# Minibinder design against a MobA-like NTP transferase domain

The target was a MobA-like NTP transferase domain-containing protein from Comamonadaceae.

Target sequence: MILLPTVIVLAAGKGERFIASGAHEDKLNADLCGRRVRDHVLAAVHASGLPFHTVEREHIQHLANPGMADSIACGIQATLSAKGWLILPADLPLIQPQTLHKVAEALAAHSIVVPYYRGKKGHPVGFQASFKDALVQLRGDEGARSVVAAHTYLALEVEDQGVVCDVDTLELLEEARAHMQNPHFQLGRTR

Starting minibinder: MSEEEKKELLKEVIKEVLEKAIKYAKEGDEERAERFLRRYIYLKEEGASLFWWSAEKLRFFVED

In silico complex, binder last:
Amino acid sequence: MILLPTVIVLAAGKGERFIASGAHEDKLNADLCGRRVRDHVLAAVHASGLPFHTVEREHIQHLANPGMADSIACGIQATLSAKGWLILPADLPLIQPQTLHKVAEALAAHSIVVPYYRGKKGHPVGFQASFKDALVQLRGDEGARSVVAAHTYLALEVEDQGVVCDVDTLELLEEARAHMQNPHFQLGRTR
Amino acid sequence: MSEEEKKELLKEVIKEVLEKAIKYAKEGDEERAERFLRRYIYLKEEGASLFWWSAEKLRFFVED
Repeated sequence: MILLPTVIVLAAGKGERFIASGAHEDKLNADLCGRRVRDHVLAAVHASGLPFHTVEREHIQHLANPGMADSIACGIQATLSAKGWLILPADLPLIQPQTLHKVAEALAAHSIVVPYYRGKKGHPVGFQASFKDALVQLRGDEGARSVVAAHTYLALEVEDQGVVCDVDTLELLEEARAHMQNPHFQLGRTR
Repeated sequence: MSEEEKKELLKEVIKEVLEKAIKYAKEGDEERAERFLRRYIYLKEEGASLFWWSAEKLRFFVED
């Protein structure tokens, strides 16, 4: 039986490093090969066939100094009936749909699943439904790190370098563009 | 792969996705039927924007 967790797409971030690198628009709306960065992530989510919910800035802007953990909690609150969750930042334009499936499948046997590419910790992180209360109470900047640190998890090695390639700067965005145009182009994050 | 070859592949993928949605609906597998229907709708609306996707990656839309 296939477990169908819900993908929580985190699209509420400010992208401060991206602006500091010289950009005049936020990273999730930045053009990458004719589409927004966030649209590449959503394409992979659609291809996966998993149910999903996107957390936008307006969903958390009423909070004082909202961070990634606040966005996660917001997404969990909106999807309380889900069979589990995949937490996916919207700034990973190279993420592959089969990676989402691999994390989802591993949740059948593991309460927390963290994908790794060549020893580097990546996204999405998967959680079984039993983590609802812990996730919905998250606040601040550290994402779900405290929950992962407090529990045993599966370190799932994947061949998808997109799991570690968040586009935090204009330089990283241009590397992602080069890789899309020539898959042999080596990304700086994976060196 | 040429632009023309990618357009034909996309047409084939869309057709196969729709066929799977119908197949699973007839079999009473509502979860898979819904999955492939969502994929079909997305591909009809946004599929042309996936010109960067390899043949293997585009064909993932057909995978169970």

Every structure and binding outcome here came from prediction, and nothing was measured.

## The binder's second and third helices

The binder substitutions S49R and F60L were predicted to bind far worse than the starting design, with no reliable pose. Loop residue S49 had only grazed target R35, whereas F60, in helix 3, had rested against target A47, P97, Q98 and H101. Leucine may have covered that patch poorly, or the new arginine may have been repelled by target R35.

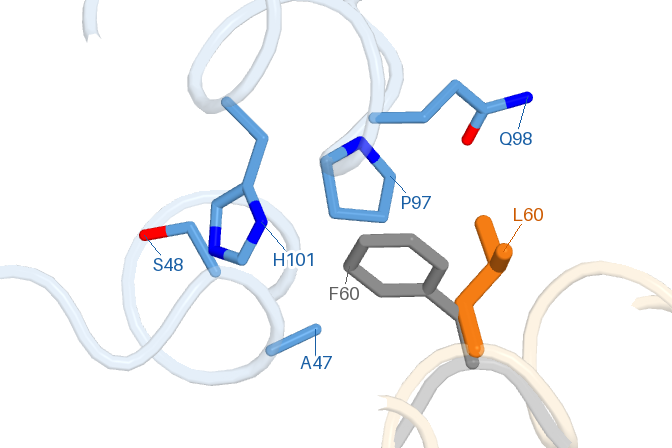
F60L laid onto the earlier pose near target A47, P97, Q98 and H101, with the old side chain gray, the new one orange and target residues blue. Only one of the repeated predictions is pictured each time, with dashes for its possible hydrogen bonds; the text follows the consensus of the predictions, so the two can differ.

Y42F with E46N underperformed in silico. Phenylalanine kept the tyrosine's helix 2 contacts with target A43 and H46, and loop residue N46 gained a hydrogen bond to target R35. However, binder R38 lost its hydrogen bond to the backbone of target G49, which may have outweighed the gain.

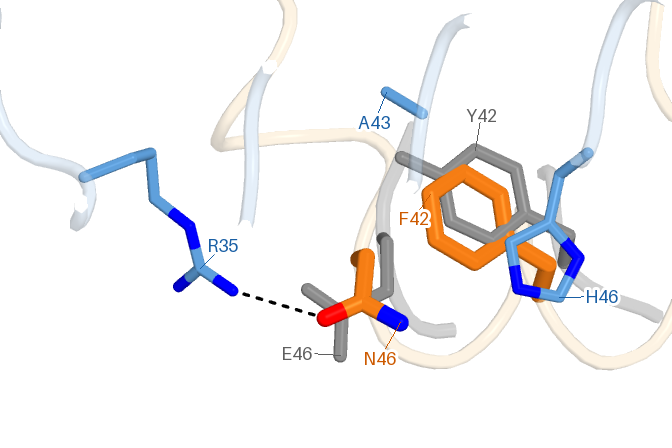
Y42F and E46N with target R35, A43 and H46.

The modelled interface improved with E34I and R35M, both in helix 2, and this variant became the current lead. Position 34 made no lasting target contact before or after, and methionine lay against target G49 as arginine had. An uncharged chain may suit that glycine surface, but the contacts did not explain the gain.

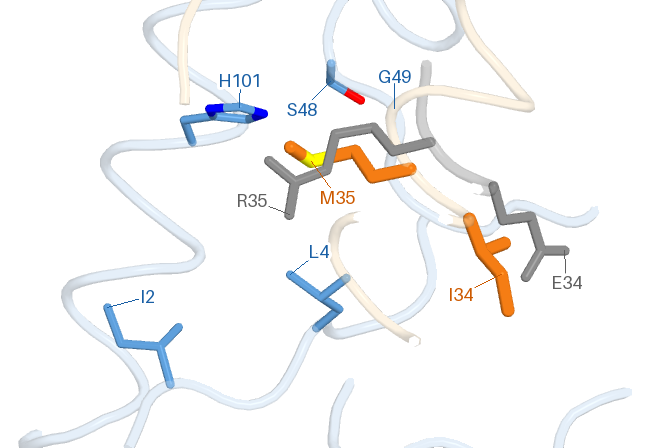
R35M and E34I with target I2, L4, S48, G49 and H101.

K57F and F60W in helix 3 were predicted to destabilize the complex severely. Unlike the lysine, F57 reached the target, touching Q96 and Q98 and hydrogen bonding to Q98 through its backbone. W60 kept target P97, Q98 and H101 but lost A47. The pose shifted, and binder R39 lost a hydrogen bond to the backbone of target S48, suggesting that this lead could not take both rings without moving.

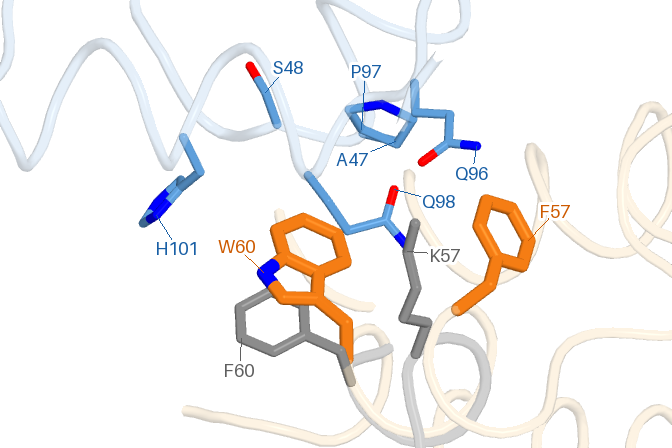
F60W and K57F near target A47, Q96, P97, Q98 and H101, with the old binder laid onto the new pose.

## Contacts with target L4 and A47 to G49

A variant combining E31K, F61P and D64N was predicted to diminish binding sharply and could not be placed with confidence. Binder E31 had leaned on target L4 and F61 on target A47, while terminal D64 had brushed target H101. The charge reversal or a proline distorting helix 3 could have been responsible.

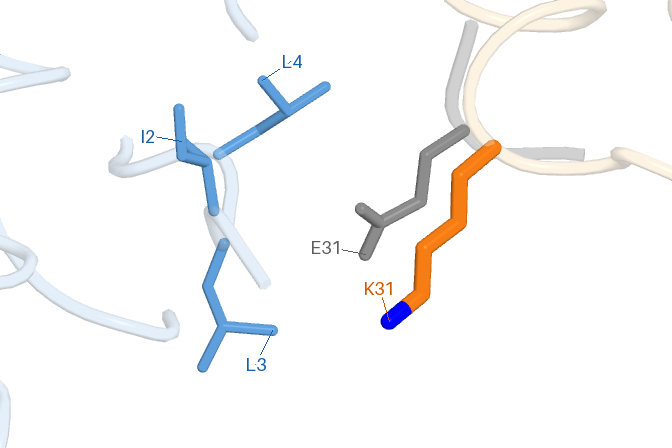
E31K laid onto the earlier pose near target I2, L3 and L4.

E31D, R39H and F61D also underperformed badly in silico, leaving the pose uncertain. Binder R39 had hydrogen bonded to the backbone of target A47 and S48, which the shorter histidine might not reach. Aspartate shortened the chain facing target L4 and replaced the ring at 61, beside nonpolar target A47, with a charge.

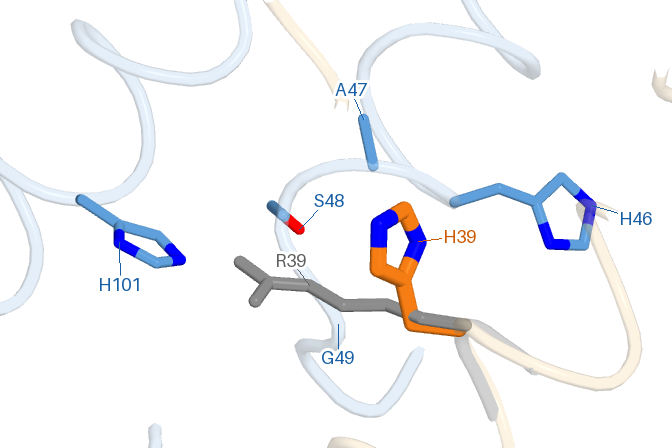
R39H laid onto the earlier pose near target H46 to G49 and H101.

With M35Q, R39L and F61L, the modelled interface deteriorated greatly, and no dependable pose emerged. All three altered residues had touched the target's A47 to G49 stretch. The variant put a polar amide at 35, removed the side-chain hydrogen bond donors at 39 and shrank the side chain at 61, so no single cause stood out.

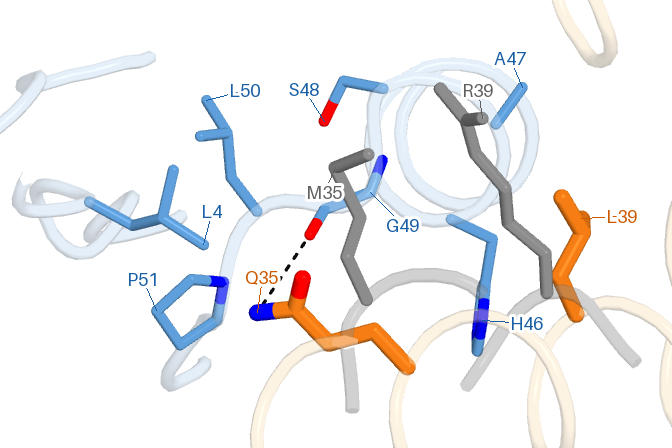
R39L and M35Q with target L4 and H46 to P51.

The pair E31S and R39H was predicted to bind much worse, again without a trustworthy pose. Since F61 was intact, the helix 2 substitutions were enough to do the damage. They shortened the side chains that had reached target L4 and the backbone of target A47 and S48.

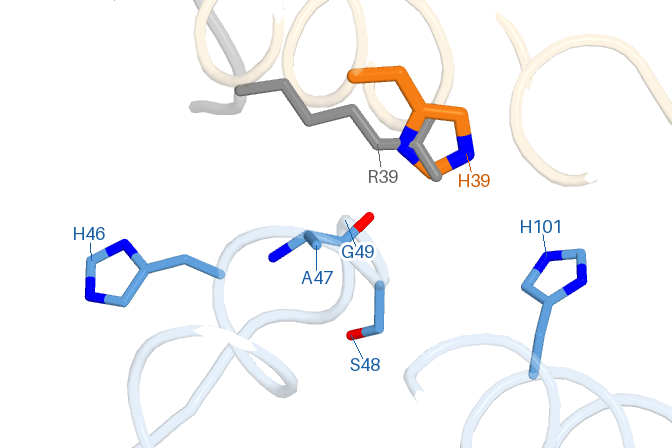
R39H with target H46 to G49 and H101.

## The target surface from A43 to P97

Together, R39V, Y42F and K57F were predicted to boost binding and were carried forward. Valine gave up the arginine's hydrogen bonds and only skimmed target A47 to G49, so those bonds were dispensable here. F42 moved from target A43 and H46 to H46 and A47, and F57 settled on target A47 and P97, while binder F60 left P97 and F61 left A47. Binder R32 gained target L4, and binder L50 gained target R35 and A43.

Rings covering the small nonpolar A47 and P97 plausibly helped. Y42F and K57F had each appeared in a poorer variant, so their value apparently depended on the accompanying residues.

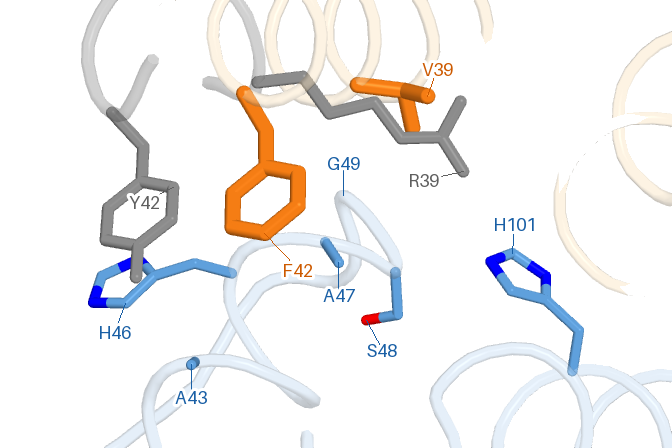
R39V and Y42F with target A43, H46 to G49 and H101.

## The target's N-terminus and the binder's loop

R32K and R59P were predicted to bind worse than the current lead. Binder R32, in helix 2, had touched target M1, I2 and L4 and hydrogen bonded to the I2 backbone, whereas lysine kept only packing against I2. Position 59 stayed clear of the target, though proline may have strained helix 3. Binder F57 gained target Q96, but binder W52 lost it, and binder L50 lost target R35 and A43.

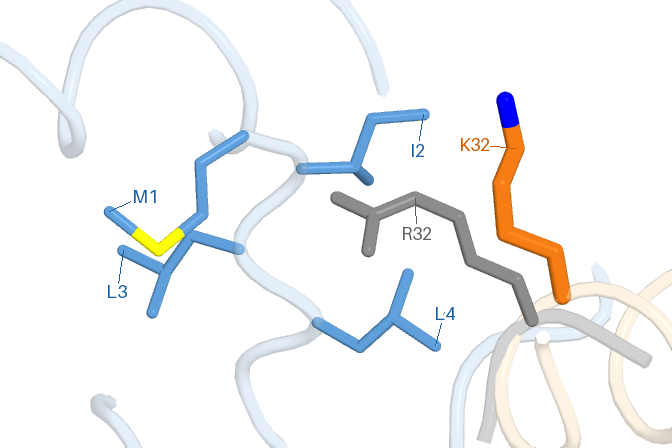
R32K with target M1 to L4.

M35R and F51P were predicted to destabilize the complex heavily, and the binder had no convincing placement. M35 had come to span target L4, G49 and H101, and loop residue F51 had lain against target L94 and M180. Arginine had been accommodated at 35 in the starting design, so the lost ring or a stiffened loop was a plausible cause, though neither substitution was tested alone.

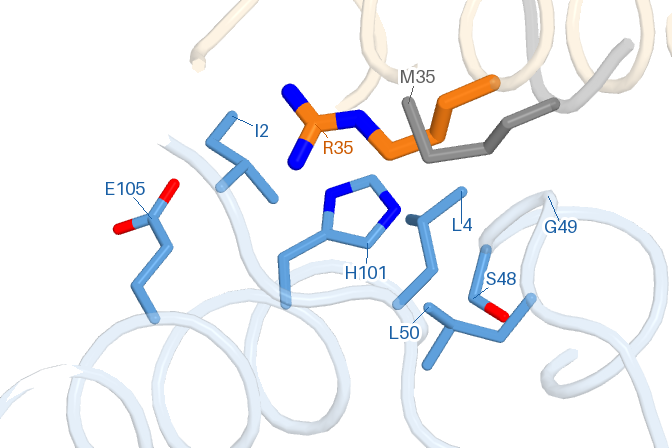
M35R with target I2, L4, G49, H101 and E105.

The modelled interface deteriorated markedly with E31L, M35Q and F42L, which yielded no credible pose. Leucine at 31 could not keep the salt bridge that E31 had formed with target K83. Glutamine made the M35 contact more polar, and leucine at 42 removed the ring over target H46 and A47.

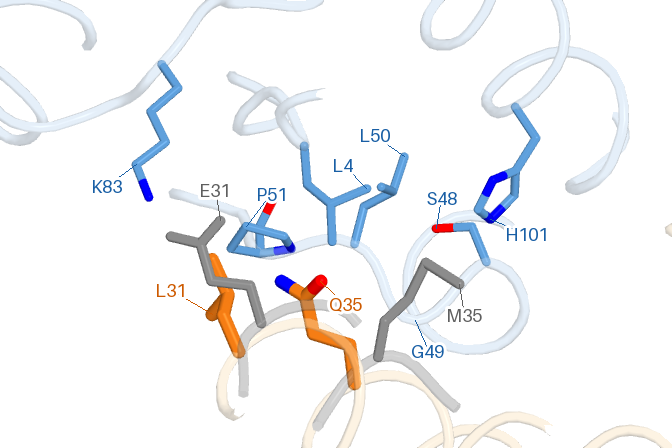
M35Q and E31L laid onto the earlier pose near target L4, G49, K83 and H101.

E31Q with R32L outperformed the current lead in silico and replaced it. Q31 traded the salt bridge with target K83 for a hydrogen bond to the backbone of target L4. L32 gave up target M1 and I2 but kept L4, a natural hydrophobic pairing that may have helped. In the loop, binder F51 took over target R35 and A43 from binder L50, W52 gained target L94, and E46 lost a salt bridge to target R35.

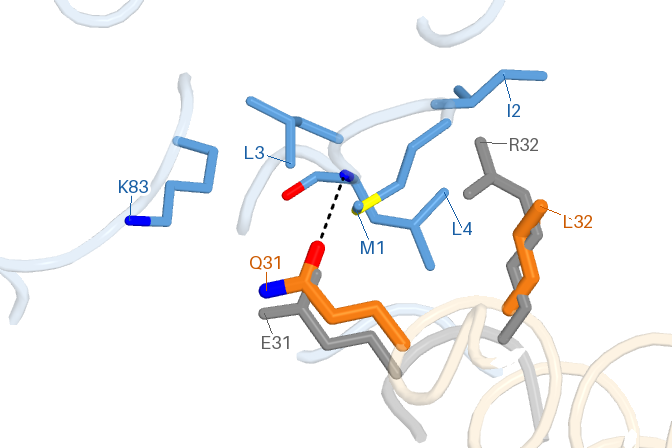
R32L and E31Q with target M1 to L4 and K83.

## The edges at target L4 and H101

Q31M, L50E and F60W were predicted to diminish binding greatly, leaving the pose unresolved. Methionine could not reproduce the amide's hydrogen bond to target L4. Binder L50 had held no stable target contact, and tryptophan enlarged the ring that had met target Q98, H101 and K102.

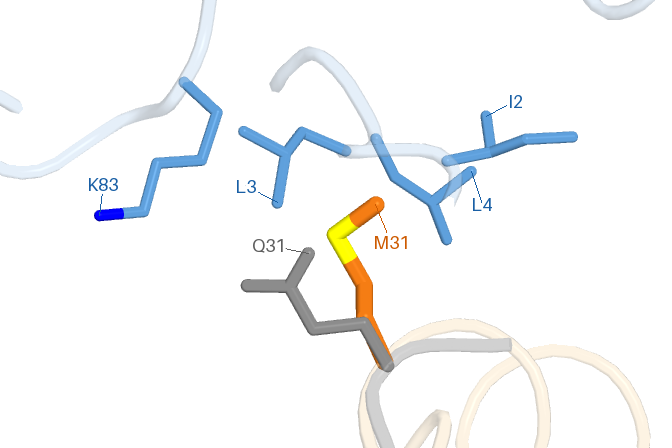
Q31M laid onto the earlier pose near target I2, L3, L4 and K83.

Q31M and F60W alone likewise underperformed by a wide margin in silico, with no reliable pose. L50E was therefore not needed for the loss, leaving the missing amide near target L4, the larger ring near target H101, or both.

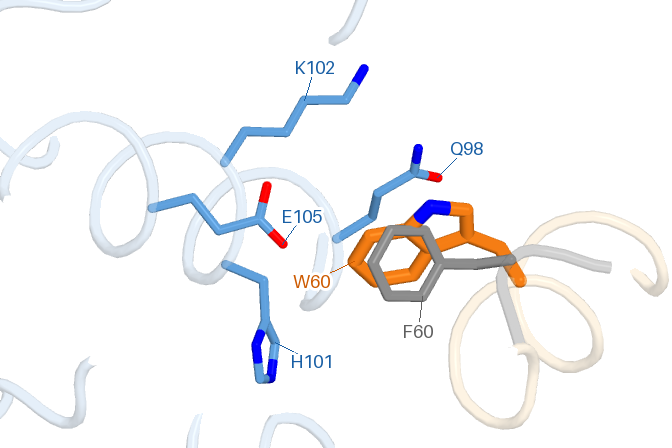
F60W with target Q98, H101, K102 and E105.

L50E and F60W were predicted to bind better and were kept. E50 stayed off the target, and W60 rested on target Q98 and H101 without reaching K102, so the contacts offered no clear reason for the gain. This variant differed from the earlier triple only in retaining Q31, which identified Q31M as the damaging substitution there.

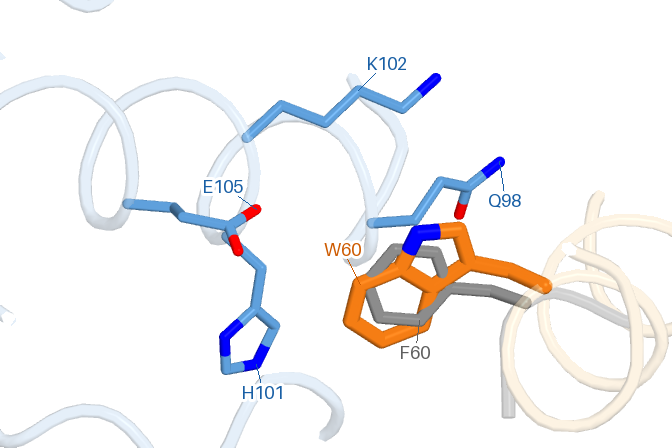
F60W with target Q98, H101, K102 and E105.

## What the target wants

The best design carried E31Q, R32L, E34I, R35M, R39V, Y42F, L50E, K57F and F60W. It was predicted to bind far better than the start, with a confidently modelled interface.

Best design: MSEEEKKELLKEVIKEVLEKAIKYAKEGDEQLAIMFLRVYIFLKEEGASEFWWSAEFLRWFVED

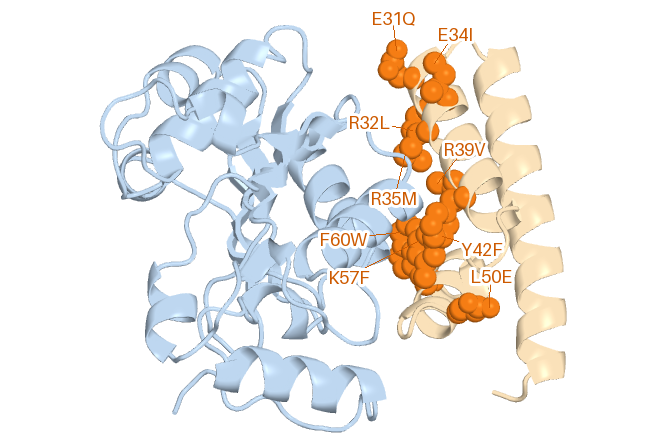
The whole final complex, with the target pale blue, the binder pale orange and side chains that differ from the start as orange spheres.

The predictions favored a largely hydrophobic, aromatic binder face. In helix 2, this meant L32 on target L4, M35 across target L4, G49 and H101, and F42 on target H46 and A47, with R38 hydrogen bonding to the backbone of target G49. In the loop, F51 covered target R35 and A43, and W52 met target L94, Q96, H179 and M180. In helix 3, W53 and F57 shared target A47 and P97, and W60 covered target Q98 and H101.

At binder position 31, the models favored glutamine or glutamate and disfavored methionine, although Q31 was not among the best design's main contacts. Other choices to avoid, seen only in combinations, were other replacements at 31, glutamine at 35, histidine or leucine at 39, leucine in place of the rings at 42, 60 and 61, and proline in the loop or helix 3.